# Interface changes in a minibinder against sorting nexin-32

The target was the PX domain of human sorting nexin-32.

Target sequence: LQGDSSLQVEISDAVSERDKVKFTVQTKSCLPHFAQTEFSVVRQHEEFIWLHDAYVENEEYAGLIIPPAPPRPDFEASREKLQKLGEGDSSVTREEFAKMKQELEAEYLAIFKKTVAMHEVFLQRLAAHPTLRRDHNFFVFLEYGQDLS

Starting binder sequence: SLRIVLSIPIDLPPGAKYVELTISLEDENGNVEASRPEIYKIPPDETPFDITEKYMRILRKKYPKAEVDKYLEMNKDGEIFLNARAILDEEEQ

In silico complex, binder last:
């Protein structure tokens, strides 16, 4: 991508609370559409799906490769395993319990890291695409201050 | 309402015996009014999750009316923190 820095998008902050992830989407742009050169919004996974589906449904983009939607973060399996572990299975030693808990905590963290990366890559691929980067719904996703879904 | 936020870096070096925590007092808009580091000596087998649970218990005892939650946070550099937040009640402020 040749030096076109007119639209740069990143996830500048991500928070995982009660298995919901909120992404702060930071935009730097000199495009005339935007009133500000730096701005951000907070988005949830469902709003990324809203944006992806809007691209897929737009017949103007037939024949273009739409970046795949990021996967929904799934912490529930790890949370259920941790809950069952905490209910006290007397067949395991304290050392086995501590190891299992530590492994589940690491799994949760890995899911969070991958989730953020995949949501960021999705936006960066859109921002880098010569046609998709100019989409009106993408501009709304980047700057509109209310829930999209 | 005022918030007390404890922030623990989660990616510790192998064999780390100490971790630097940050304790902040924030207003309801997220403005930091006071902040200080605290050095925590890590017991064997404790993880940042265990440390966070300990501090949540301390916060609940000190501020029994506060809502105490935890959340993971990743900044733009990919650094991950485990945060414990106590949202203070009006009587506790």
């Amino acid at each position: 991508l040749q030096g076109d820095s007119s639209l740069q998008v990143e996830i500048s902050d991500a928070v995982s609370e009660r298995d919901k992830v909120k992404f702060t989407v930071q935009t730097k742009s000199c495009l005339p559409h935007f009133a500000q050169t730096e701005f951000s919004v907070v988005r949830q996974h469902e709003e990324f799906i809203w944006l992806h589906d809007a691209y897929v449904e737009n017949e103007e983009y037939a024949g273009l490769i739409i970046p795949p939607a990021p996967p929904r973060p799934d912490f529930e399996a790890s949370r259920e395993k941790l809950q069952k572990l905490g209910e006290g299975d007397s067949s395991v030693t304290r050392e086995e319990f501590a190891k299992m808990k530590q492994e589940l905590e690491a799994e949760y963290l890995a899911i969070f890291k991958k989730t953020v990366a995949m949501h960021e890559v999705f936006l960066q691929r859109l921002a880098a695409h010569p046609t998709l980067r100019r989409d009106h719904n993408f501009f709304v996703f980047l700057e509109y201050g209310q829930d999209l879904s | 309402s005022l918030r007390i936020v404890l922030s623990i870096p989660i990616d510790l070096p192998p064999g780390a015996k100490y971790v630097e925590l940050t304790i902040s007092l924030e207003d309801e808009n997220g403005n930091v009014e006071a902040s200080r580091p605290e050095i925590y000596k890590i017991p064997p087998d404790e993880t940042p999750f265990d440390i966070t649970e300990k501090y949540m218990r301390i916060l609940r005892k000190k501020y029994p009316k506060a809502e105490v939650d935890k959340y993971l946070e990743m900044n733009k550099d990919g650094e991950i923190f485990l945060n414990a937040r106590a949202i203070l009640d009006e009587e506790e402020q």

All structures and binding effects described here were predicted computationally, and none was measured.

## The strand pairing and its supporting sheet

The first variant changed E to R at position 73, in binder strand 4, and predicted affinity held steady. E73 had lain against target D13 and V15, placing its negative charge near that of the aspartate. Arginine kept both contacts and formed a salt bridge with D13. This better charge match brought no evident benefit, so the starting design remained the baseline, the best design so far and the parent of the next variant.

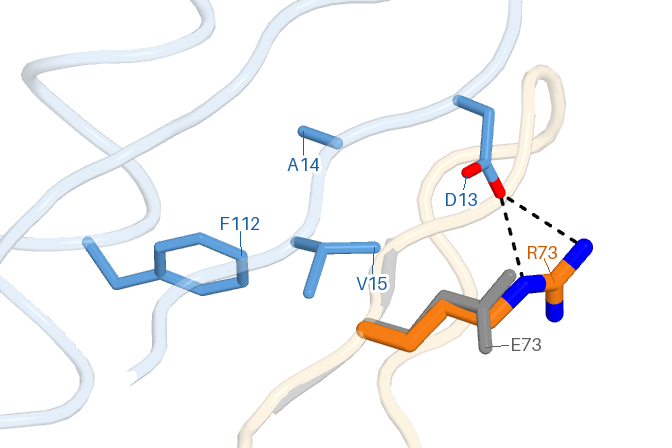
E to R at position 73, with the old side chain in gray, the new one in orange, and target D13, A14, V15 and F112 in blue. Each close-up shows one of several predicted models, with close polar atoms joined by dashes; the description keeps to bonds found in a majority of the models.

The variant with L to V at position 25, in strand 2, was predicted to bind less tightly than the baseline and was set aside. Neither residue had a stable contact with the target, but binder I80 lost its contact with target F112, and binder R85 came near the similarly charged target R18. The smaller side chain may have altered how the fold supported the binding face.

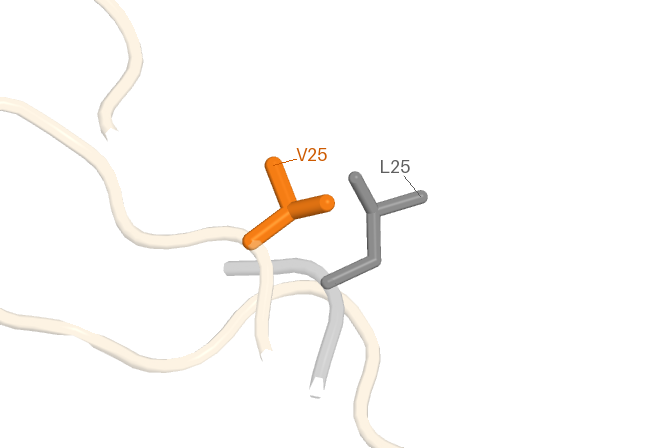
L to V at position 25, with no target residue near enough to be shown.

Combining K to E at position 41 with E to R at position 73 left predicted affinity flat. Position 41, in strand 3, engaged the target with neither charge, while R73 again formed a salt bridge with target D13. The baseline was unchanged.

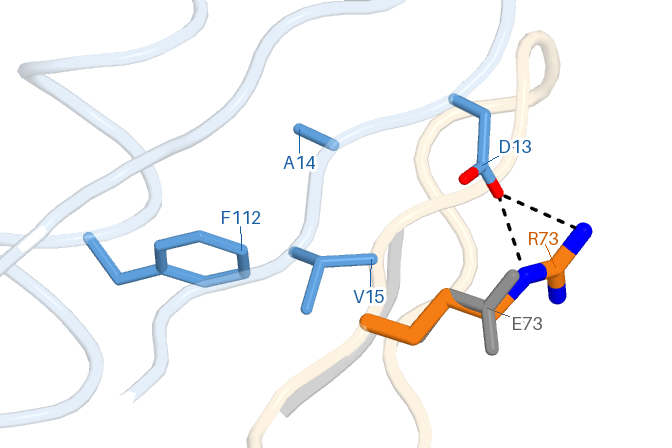
E to R at position 73, beside target D13, A14, V15 and F112.

The predicted affinity conferred by I to V at position 10 and E to Q at position 73 roughly equalled that of the baseline. Valine preserved the contact between its loop and target L109, and glutamine replaced the repulsion at target D13 with a hydrogen bond. Binder D69, however, lost its salt bridge to target R18, so gains and losses may have cancelled. Neither change was kept.

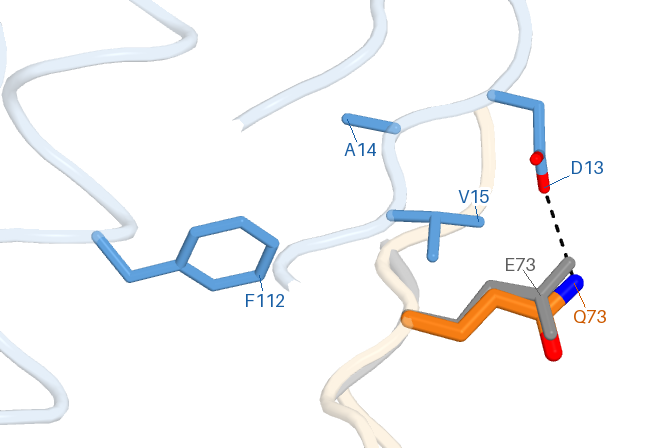
E to Q at position 73, near target D13, A14, V15 and F112.

Modelled in complex with the target, a variant carrying L to I at position 21, D to S at position 69 and E to H at position 73 appeared to be a stronger binder. Position 21, in strand 2, had no persistent target contact before or after. In strand 4, D69 had paired with target R18 but also sat near acidic target E17, to which serine now made a hydrogen bond. H73 likewise made a hydrogen bond to target D13. Relieving repulsion at both sites was a plausible explanation, although the variant did not separate the contributions. All three changes entered the baseline.

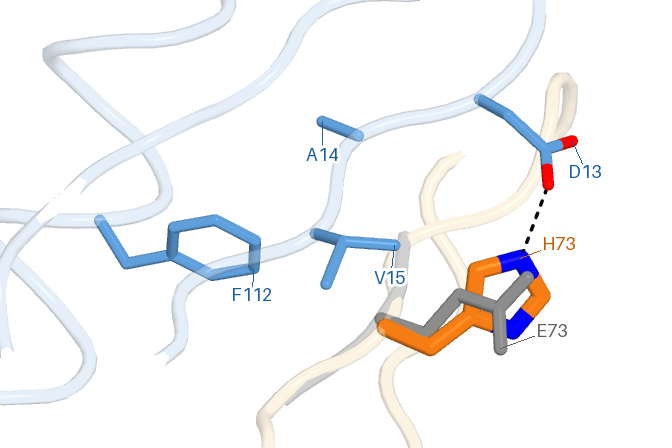
E to H at position 73, alongside target D13, A14, V15 and F112.

## The contacts around target E105

Changing F to S at position 49, in helix 1, yielded a binder expected to grip the target less firmly than the baseline. The phenylalanine ring had rested against E105 on the target's helix, which serine scarcely reached. The hydrogen bonds from binder T47 to target E105 and from binder S69 to target E17 also disappeared. The bulk of F49 probably helped to seat the binder, and it was retained.

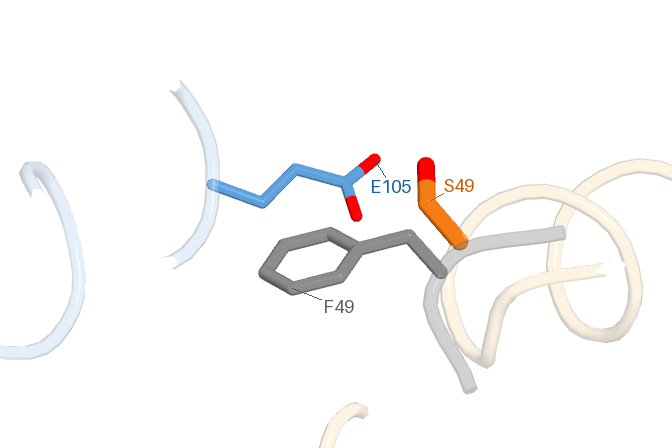
F to S at position 49, opposite target E105.

As a result of changing T to Y at position 47, predicted affinity decreased. In this loop, threonine had formed a hydrogen bond with target E105, whereas tyrosine lay against target Q102 and E105 without one. A short polar side chain apparently suited the site better than a large ring, even though binder E53 gained a salt bridge to target K101. The baseline kept T47.

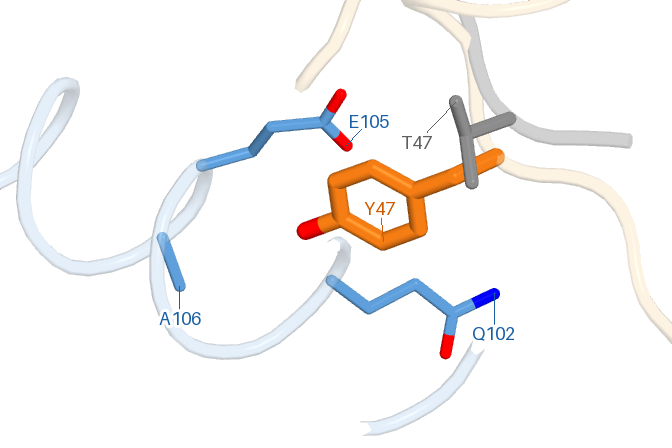
T to Y at position 47, with target Q102, E105 and A106.

## The hydrophobic patch and the sheet behind it

A variant with E to S at position 38, I to V at position 80 and A to V at position 84 was predicted to bind about as tightly as the baseline. Of these positions, only 80, in strand 5, consistently touched the target. Valine reached target L109, F112 and K113 just as isoleucine had, suggesting that a slightly smaller branched side chain sufficed. None of the changes was carried forward.

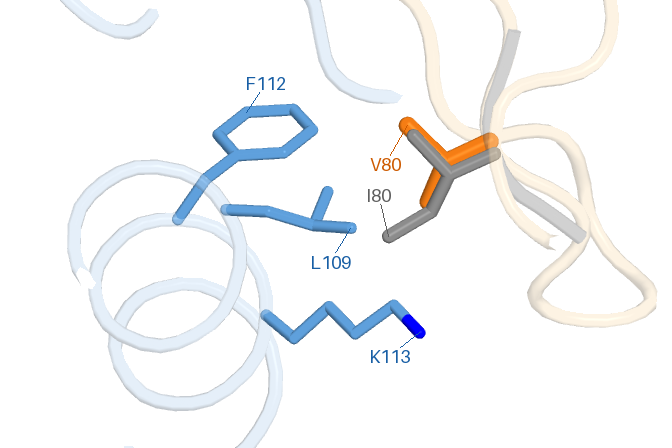
I to V at position 80, facing target L109, F112 and K113.

Reverting I to L at position 21 left computed affinity essentially flat, and I21 stayed in the baseline. Neither isomer made a lasting contact with the target. By implication, the earlier gain had probably come from position 69, position 73 or the two together.

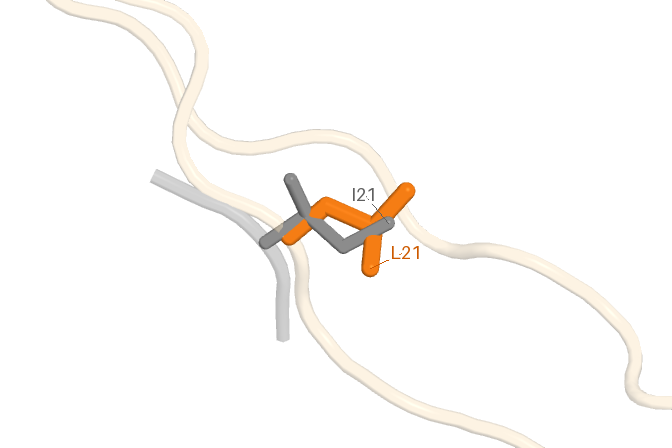
I to L at position 21, with no target residue within drawing distance.

The modelled affinity conferred by M to V at position 74, in strand 4, trailed that of the baseline. Methionine had extended across target F112, K113 and V116. Valine kept the backbone hydrogen bond to target A14 and touched A14, F112 and V116, but no longer reached K113. A short side chain branching close to the backbone may have filled this space less well, and M74 was retained.

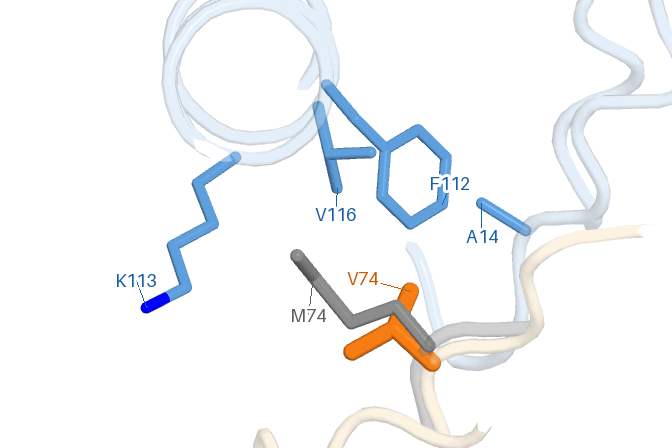
M to V at position 74, among target A14, F112, K113 and V116.

In the modelled complex, the variant combining T to H at position 47, L to S at position 72 and I to Y at position 80 seemed a weaker binder, and it was dropped. H47 touched target Q102 but lacked threonine's hydrogen bond to target E105. S72 maintained the backbone pairing with target S16 and the contact with F112, but lost leucine's packing against target S16 and Y108. Y80 met target F112 and K113 but not L109. The salt bridge between binder D50 and target K101 was also lost. Poorer hydrophobic packing and weakened polar contacts could both have contributed, so no single change could be held responsible.

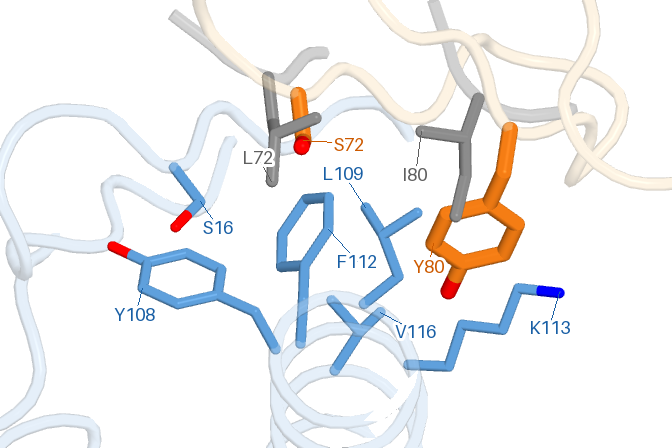
L to S at position 72 and I to Y at position 80, with target S16, Y108, L109, F112, K113 and V116.

Changing M to L at position 74 yielded a binder predicted to hold the target about as firmly as the baseline, which therefore kept methionine. Leucine preserved the backbone bond to target A14 and the contacts with target F112 and V116. Like valine, it missed target K113, so that loss alone could not explain valine's result. Side-chain length and shape were the likelier distinction.

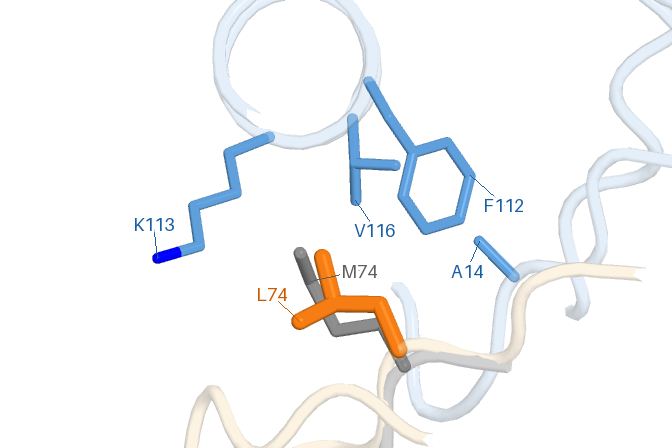
M to L at position 74, next to target A14, F112, K113 and V116.

As a result of M to D at position 74, N to S at position 75 and I to M at position 80, predicted affinity fell. D74 kept the backbone bond to target A14 and touched target F112, but not K113 or V116. Position 75 only grazed target S12 and D13 with either residue, and M80 lacked the contact with target L109. Placing a short, charged side chain against a largely nonpolar surface was a likely cost, though it was not tested alone. The baseline stood.

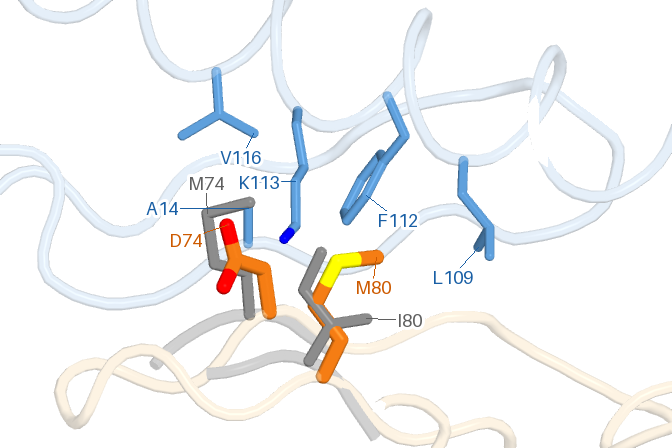
M to D at position 74 and I to M at position 80, against target A14, L109, F112, K113 and V116.

## The acidic strand and the flanking loops

The variant with H to R at position 73 was predicted to bind slightly more tightly and became the baseline. Arginine exchanged histidine's hydrogen bond to target D13 for a salt bridge and also lay against target V15, while binder F49 and L72 gained contacts with target L109. Charge pairing may have supplied the small gain. Because arginine had offered no advantage over glutamate in the starting design, its value seemed to depend on the surrounding sequence.

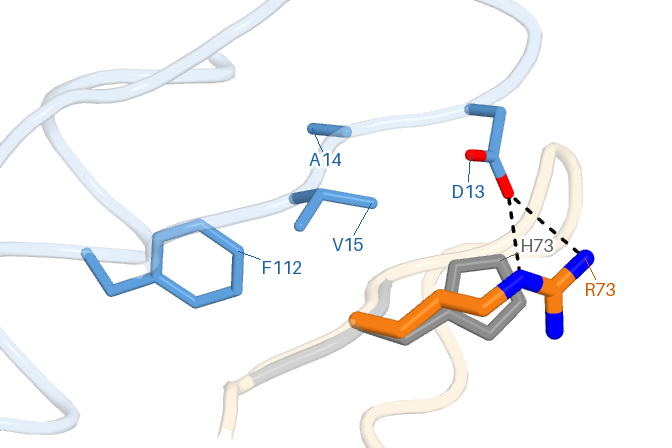
H to R at position 73, shown with target D13, A14, V15 and F112.

With I to V at position 10 and D to G at position 45, computed affinity went up, and both loop changes were carried forward. V10 touched target L109 as isoleucine had. D45 had only brushed target Q102, glycine made no stable contact, and binder R73 lost its packing against target V15. The contacts thus did not explain the gain. Since V10 had appeared earlier in a neutral variant, greater backbone freedom or the removal of charge at position 45 was a possible cause, but neither change was isolated.

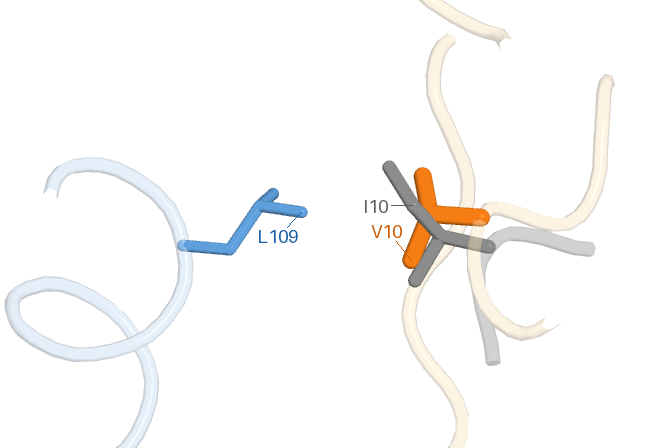
I to V at position 10, beside target L109.

The predicted affinity conferred by G to L at position 45 and D to S at position 89 approximately matched that of the baseline. Leucine reached target R94, E95 and A98, whereas loop position 89 had no sustained target contact in either form. Added contact with this largely charged peripheral surface brought no apparent advantage, and neither change was adopted.

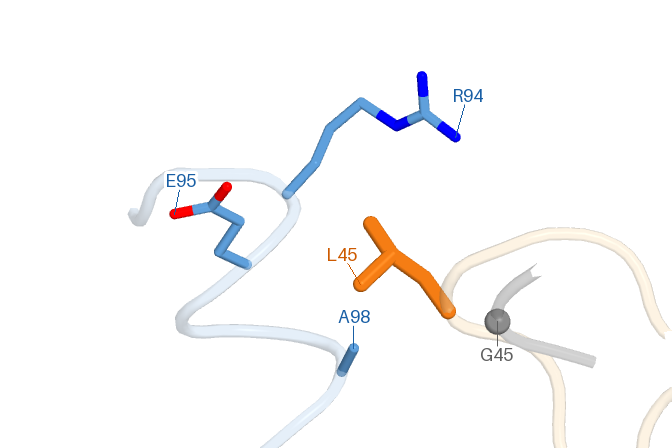
G to L at position 45, near target R94, E95 and A98.

## The interface as a whole

The best design overall carried I to V at position 10, L to I at position 21, D to G at position 45, D to S at position 69 and E to R at position 73. It was predicted to bind far better than the starting design, and its interface was modelled with confidence.

Final binder sequence: SLRIVLSIPVDLPPGAKYVEITISLEDENGNVEASRPEIYKIPPGETPFDITEKYMRILRKKYPKAEVSKYLRMNKDGEIFLNARAILDEEEQ

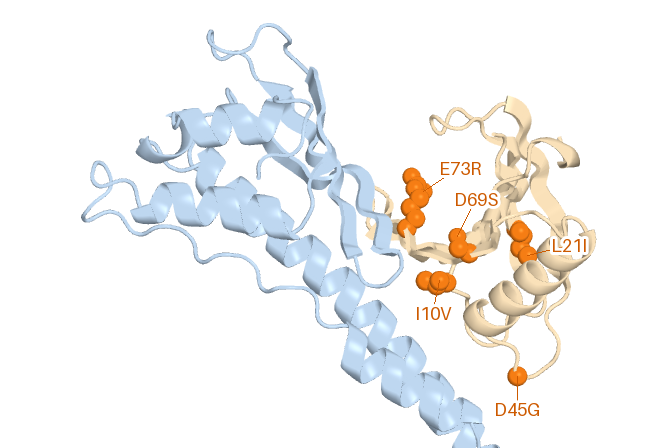
The final complex, with the target in pale blue, the binder in pale orange and the side chains that differ from the start as orange spheres.

The predictions favored a binder that paired its backbone with the target's strand, through binder L72, M74 and K76 opposite target S16, A14 and S12. Along this acidic strand, the preferred combination was a small neutral hydrogen-bonding residue at position 69 and arginine at 73, with histidine close behind. In the best design, binder Y71 also covered target V15 and E17, while binder R85, E67 and D50 formed salt bridges with target E17, R18 and K101, respectively, although these binder positions were never varied.

Against the target's helix, the predictions favored a bulky hydrophobic residue at position 49, a short hydrogen-bonding one at 47, and methionine or leucine at 74. Evidence from combined changes supported leucine at 72 and either isoleucine or valine at 10 and 80, and suggested glycine or leucine over aspartate at 45. The changes to avoid, on these predictions, were shrinking F49 or the supporting L25, placing a large ring at 47, leaving acidic residues at both 69 and 73, and substituting short or polar side chains for those at 72 and 74 that covered the patch around target F112.